The target is a bacterial HypC/HybG/HupF family hydrogenase formation chaperone.

Target sequence: MCLGIPGRIVEILDEDSMLAKADVGGVRRNVNIGLVHHEDERVEVGDWILIHVGFAMSKIDEEEARNTLRFLEELGEAYEQELEELRESRIE

Starting binder sequence: SNFYLRQIMKDKKLARRAVRFFKNWLENNGVEVKIPEVTDDNLEEILVILLEKVEELVKKKAQ

Modelled complex:
Amino acid sequence: MCLGIPGRIVEILDEDSMLAKADVGGVRRNVNIGLVHHEDERVEVGDWILIHVGFAMSKIDEEEARNTLRFLEELGEAYEQELEELRESRIE
Amino acid sequence: SNFYLRQIMKDKKLARRAVRFFKNWLENNGVEVKIPEVTDDNLEEILVILLEKVEELVKKKAQ
């Protein structure tokens, strides 16, 4: 089951490659924000995103992010699977 | 495996953007992608196919 994992943007690394650093449960990873970060709709530091396989799939609000994290932590396996996929991604 | 898809599919403009984005990303990474013309009826199926290919390539690169 692939639920996506909430993360919070802590730094925009490179506008040309569309990379940002996101904090996911205290672990920081590069995330490709190209789907959700463009001229007419941008991602900013402090925004919450839903991450799958190293890509930001959508923007979510803080309440939704916190509720999703609580839910994922209760499920255990789904949370661990998304974290492992994030650790394995090498989005450049 | 449907939650992030449901978020994307809430907005068909975002979903169509996702198709273009992932197709381009795959091609820039050496994976040729042939998809039919995108319609409202096949949009989700196409996105699922593209994301499966993205997942596969991401896992290969992690090795």

All structures and binding effects described here are computed rather than measured.

## Mutant 1

With p.Arg17Lys, computed binding goes down sharply. Binder Arg17, in helix 2, lies against target Leu35 and His38 and hydrogen-bonds to the latter, whereas lysine only grazes both. Since the charge is preserved, arginine's reach and guanidinium group probably matter.

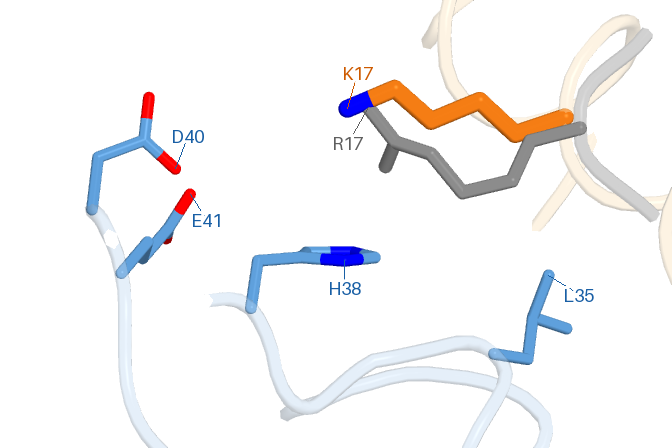
The p.Arg17Lys site, with the old side chain in gray, the new in orange, and target Leu35, His38, Asp40 and Glu41 in blue. Dashes in these pictures mark polar contacts in a single prediction; the discussion ignores those that don't recur across predictions.

## Mutant 2

The pair p.Phe3Arg + p.Arg17Met gives a far poorer predicted binder than the starting baseline. Binder Phe3 originally rests on target Leu3 and Leu50, a nonpolar patch that may resist a charge, and methionine lacks arginine's hydrogen-bond donors. The mutant cannot be placed reliably, so both explanations are tentative.

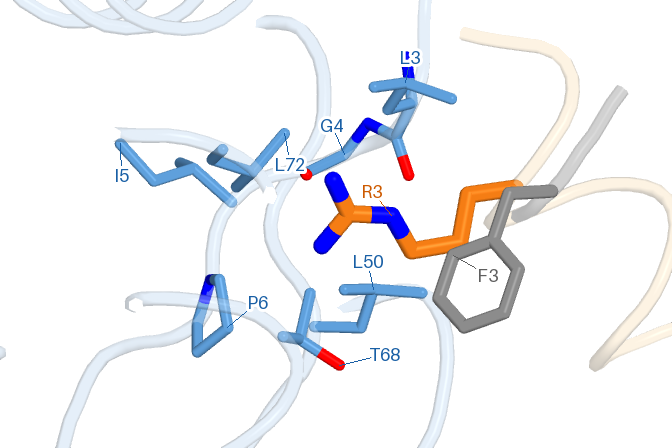
The p.Phe3Arg site, laid onto the earlier design's pose, with target Leu3, Leu50 and their neighbours.

## Mutant 3

The combination p.Gln7His + p.Leu14Lys + p.Lys59Arg is superior by the score and becomes the baseline. Binder His7 keeps glutamine's contact with target Leu50, adds target Ser58 and hydrogen-bonds to target Glu64. Position 14 trades packing on target Leu35 for a salt bridge to target Glu41, while binder Arg59 and Arg17 pair with target Glu85 and Asp40, respectively. Complementing these acidic groups plausibly helps, although no mutation can be credited alone.

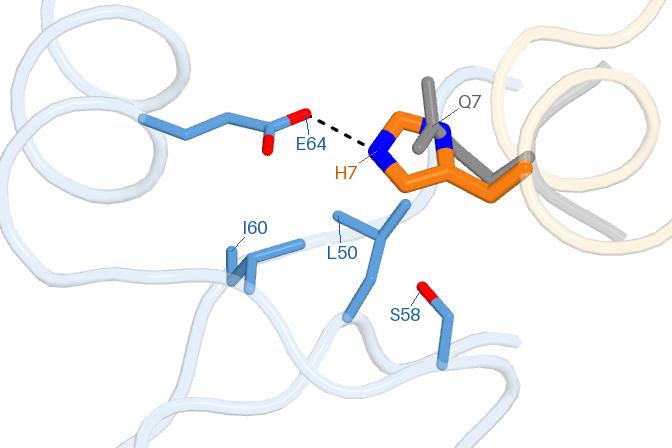
The p.Gln7His site with target Leu50, Ser58, Ile60 and Glu64.

## Mutant 4

Under p.His7Val + p.Ile8Leu + p.Arg59Ala, computed binding is essentially unchanged, and the baseline stays. Binder Val7 retains only target Leu50, leucine still meets target Met57, and alanine forfeits the bridge to target Glu85. Binder Arg17 gains packing on target Leu35, but the contacts do not clearly explain why the polar losses are tolerated.

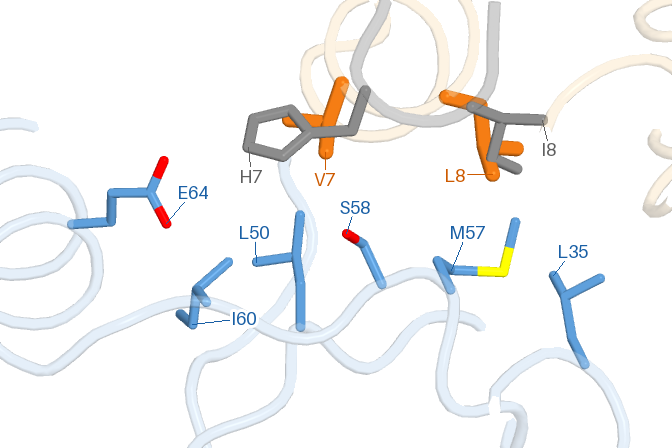
The p.His7Val + p.Ile8Leu sites with target Leu50, Met57, Ser58 and Glu64.

## Mutant 5

Computed binding goes up with p.Asn2His, which is carried forward. This loop position loses its hydrogen bond to the backbone of target Cys2, but binder Ser1 and Tyr4 form backbone hydrogen bonds with that residue, and binder Arg6 bridges to target Glu64. The benefit appears indirect, perhaps reflecting a repositioned binder N-terminus.

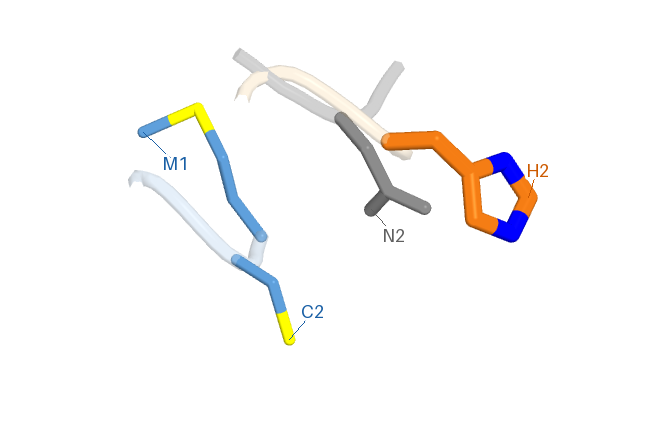
The p.Asn2His site with target Met1 and Cys2.

## Mutant 6

Against the new baseline, p.Phe3Ile + p.His7Asn + p.Arg17Asn is inferior by the score. Isoleucine preserves phenylalanine's contacts, but binder Asn7 loses target Ile60 and Glu64, and binder Asn17 loses the salt bridge to target Asp40. The short, neutral amides seem the likelier cause.

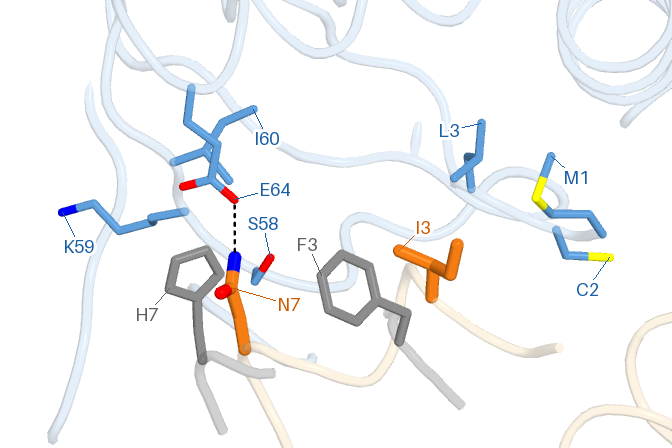
The p.Phe3Ile + p.His7Asn sites with target Cys2, Leu3, Ser58, Ile60 and Glu64.

## Mutant 7

On its own, p.Ile8Leu yields a poorer predicted binder. Both isomers contact target Met57, yet binder Tyr4 loses its backbone bond to target Cys2, and binder Arg6 its bridge to target Glu64. Altered branching may shift helix 1, a cost that could be absent or offset in mutant 4.

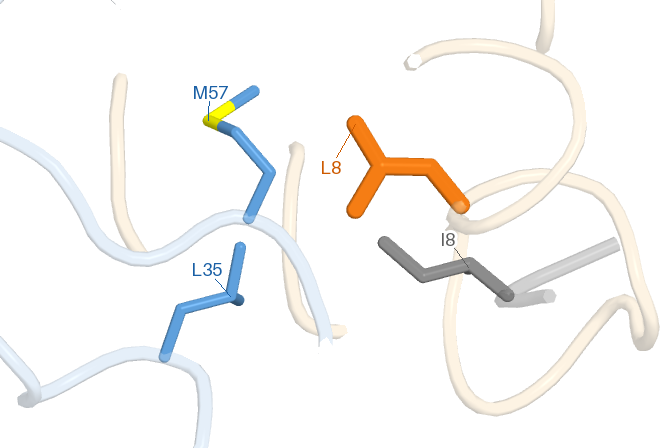
The p.Ile8Leu site with target Leu35 and Met57.

## Mutant 8

Extending that change to p.Ile8Leu + p.Lys13Ala + p.Asp41Glu sends computed binding far below the baseline. The same helix 1 bonds disappear, and binder Leu51 leaves target Met57. Binder position 41 makes no persistent contact before or after. Binder Lys13 only brushes target Asp40, though removing its charge may reduce attraction to that acidic loop.

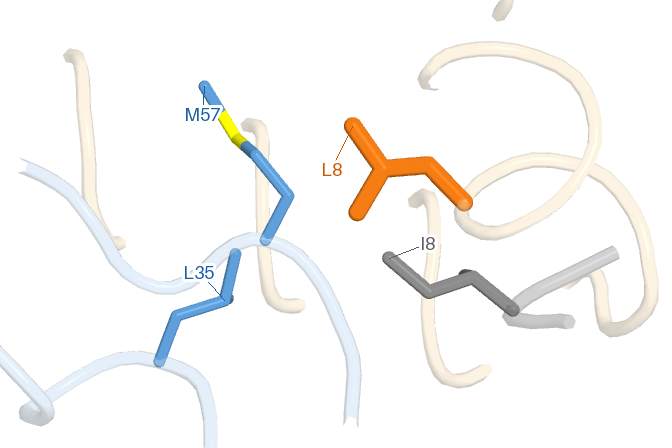
Target Leu35 and Met57 around p.Ile8Leu.

## Mutant 9

The set p.Leu5Glu + p.Lys14Thr + p.Arg17Ser is markedly inferior by the score. Binder Glu5 hardly reaches the target, threonine loses a marginal contact with target Glu41, and serine gives up target His38 and Asp40. Backbone bonds to target Cys2 also vanish. Each mutation makes the binder more negative, which probably suits this acidic surface badly.

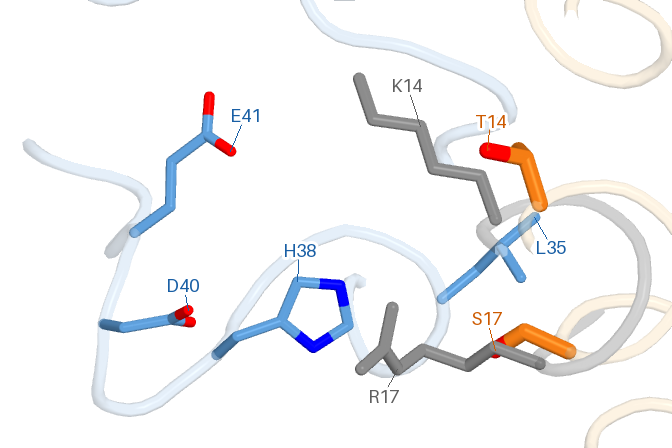
The p.Lys14Thr + p.Arg17Ser sites with target Leu35, His38, Asp40 and Glu41.

## Mutant 10

Introducing p.Tyr4Phe + p.Ile8Arg produces a much poorer predicted binder. Binder position 4 moves from target Cys2, His52 and Met57 to target Leu3 and Leu50. Position 8 abandons target Met57 for a salt bridge with target Glu64, which loses its bonds to binder Arg6 and His7. The new bridge apparently comes at the expense of the existing arrangement.

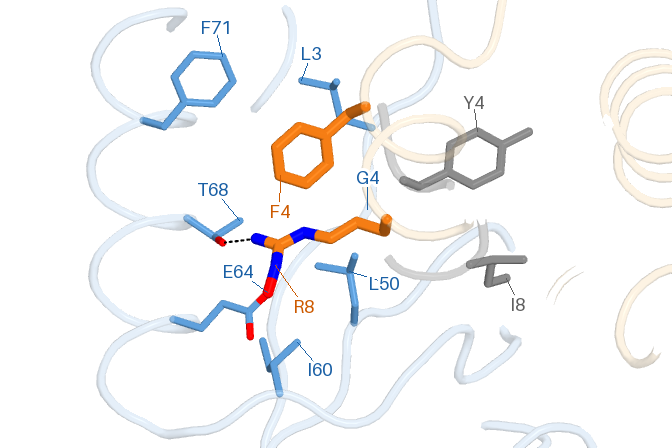
The p.Tyr4Phe + p.Ile8Arg sites, with the old binder laid onto the new pose, beside target Leu3, Leu50 and Glu64.

## Mutant 11

For p.Arg6Tyr + p.Ile8Phe + p.Phe22Arg, computed binding goes down steeply. No dependable pose emerges, so the cause is uncertain. Tyrosine cannot reproduce the salt bridge to target Glu64, phenylalanine may crowd target Met57, and arginine puts a charge where binder Phe22 covers the nonpolar target residues Leu35, Phe55 and Met57.

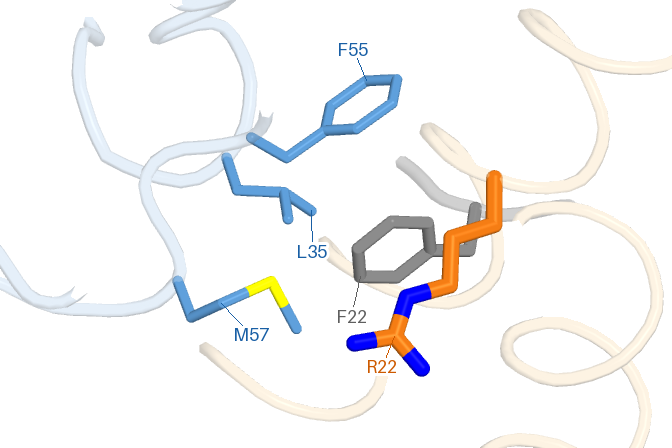
The p.Phe22Arg site with target Leu35, Phe55 and Met57.

## Mutant 12

The single mutation p.Phe21His is far inferior by the score. Histidine keeps the contacts with target Gly34, Leu35 and Phe55 and adds a hydrogen bond to target Asn32, while helix 1 loses bonds to target Cys2 and Glu64. This patch seems to favor a larger, nonpolar ring over an extra polar interaction.

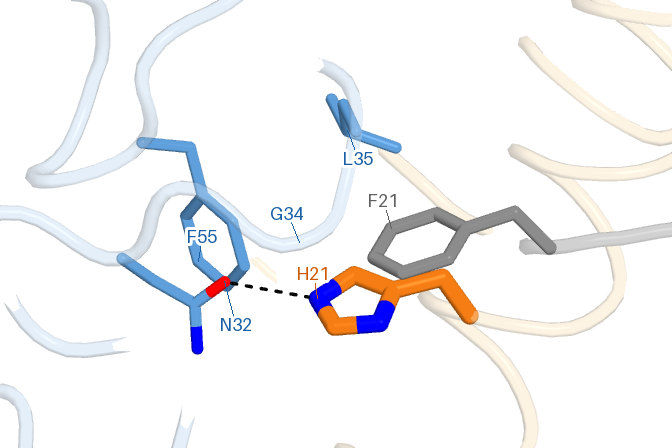
The p.Phe21His site with target Asn32, Gly34, Leu35 and Phe55.

## Mutant 13

With p.Arg6Lys + p.His7Glu, the design is a far poorer predicted binder. Binder Arg6 bonds to both the backbone of target Leu3 and the side chain of target Glu64, whereas lysine holds neither. Glutamate replaces histidine's hydrogen bond to target Glu64 with a nearby like charge, which presumably repels.

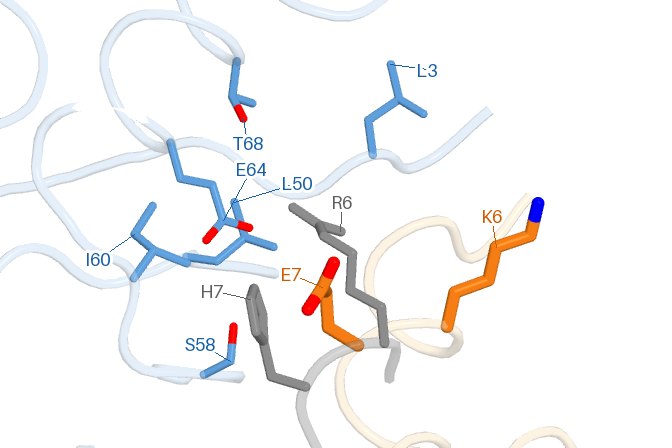
The p.Arg6Lys + p.His7Glu sites with target Leu3, Ser58, Ile60 and Glu64.

## Mutant 14

The helix 3 pair p.Ile46Val + p.Leu51Met makes a better predicted binder and is adopted as the baseline. Binder position 46 has no lasting target contact with either side chain, and methionine meets target Met57 as leucine does. The contacts leave the gain unexplained, although a more adaptable fit or altered packing within the binder is possible.

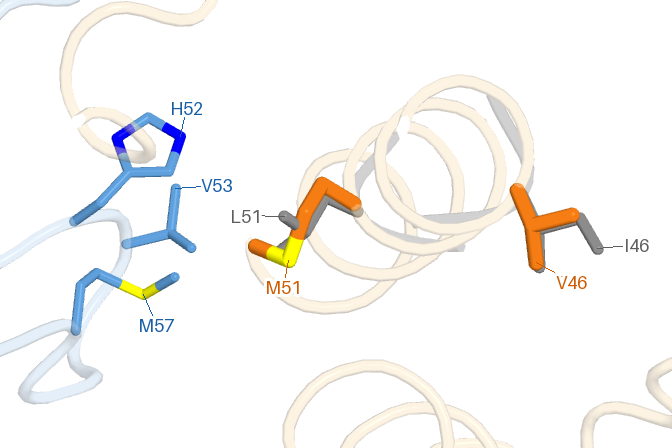
The p.Ile46Val + p.Leu51Met sites with target His52, Val53 and Met57.

## Mutant 15

After p.Phe21Trp + p.Phe22Ile, computed binding goes down. Tryptophan keeps the existing contacts and extends to target Asn32, but isoleucine loses target Phe55 and Met57, and binder Ala18 leaves target Leu35. Reduced coverage of the hydrophobic patch is a likely cause, though the mutations are not tested separately.

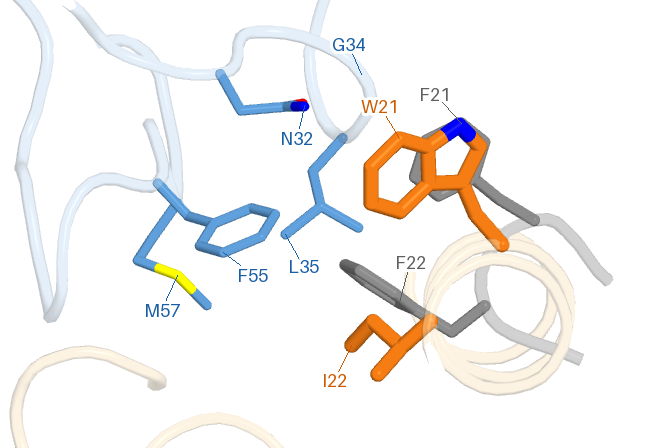
The p.Phe21Trp + p.Phe22Ile sites with target Asn32, Leu35, Phe55 and Met57.

## Mutant 16

The combination p.Tyr4Thr + p.Val54Met + p.Val58Gln proves greatly inferior by the score. Binder Met54 and Gln58 both lie against target Val53 and Phe55, and glutamine bonds to the former's backbone. However, threonine loses target His52, and binder Phe3 and Arg6 lose their bonds to the target's N-terminal backbone. The helix 1 losses appear to outweigh the added helix 3 contacts.

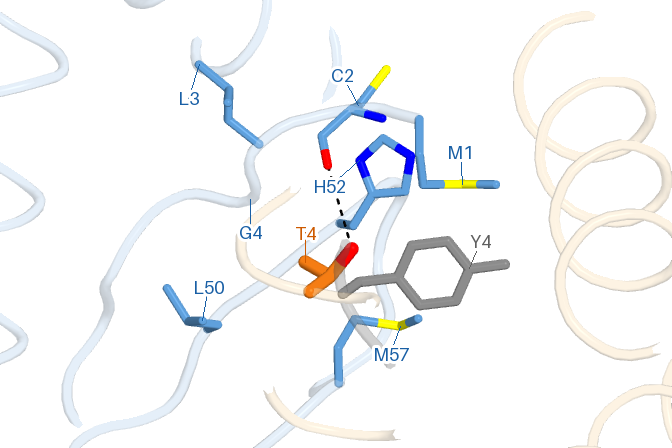
The p.Tyr4Thr site with target Cys2, Leu3, His52 and Met57.

## Mutant 17

Applying p.His2Asn + p.Lys13Ala gives a much poorer predicted binder. Asparagine sits more closely against target Cys2, but binder Tyr4 and Arg6 lose their bonds to the target backbone, consistent with an indirect role for histidine. Alanine removes the charge near target Asp40, as in mutant 8, but its effect is never isolated.

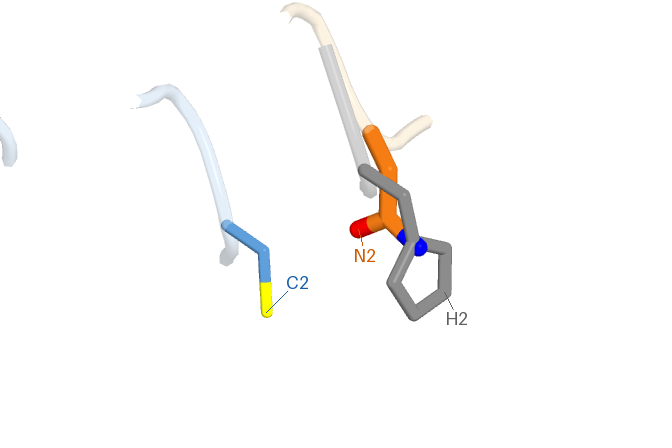
The p.His2Asn site and target Cys2, with the old binder laid onto the new pose.

## The resulting design

Mutant 14 is the best design and a far better predicted binder than the start, with a confidently modelled interface. It carries p.Asn2His + p.Gln7His + p.Leu14Lys + p.Ile46Val + p.Leu51Met + p.Lys59Arg.

Final binder sequence: SHFYLRHIMKDKKKARRAVRFFKNWLENNGVEVKIPEVTDDNLEEVLVILMEKVEELVRKKAQ

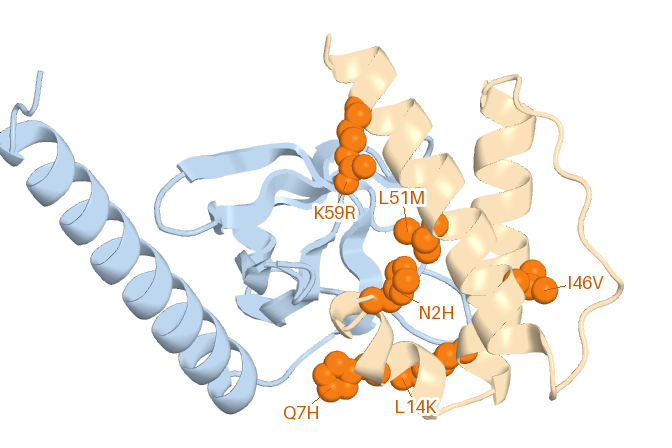
The final complex, with the target in pale blue, the binder in pale orange and side chains that differ from the start as orange spheres.

The predictions favor a hydrophobic centre, in which binder Phe21, Phe22 and Trp25, supported by Ile8, Ala18, Met51 and Val54, cover target Leu35, Phe55 and Met57. Beside it, binder Phe3 and Tyr4 pair with the backbone of target Cys2, apparently helped by histidine at position 2, and binder Glu55 hydrogen-bonds to target His52. At the acidic margins, the models favor hydrogen-bond donors and positive charge: binder Arg6 and His7 for target Glu64, and binder Arg17 for target His38 and Asp40.

The predictions disfavor shortening these arginines, even to lysine, placing negative charge beside target Glu64, and introducing polar or charged side chains into the hydrophobic centre. They also caution against new contacts that come at the cost of the backbone pairing along the target's N-terminus.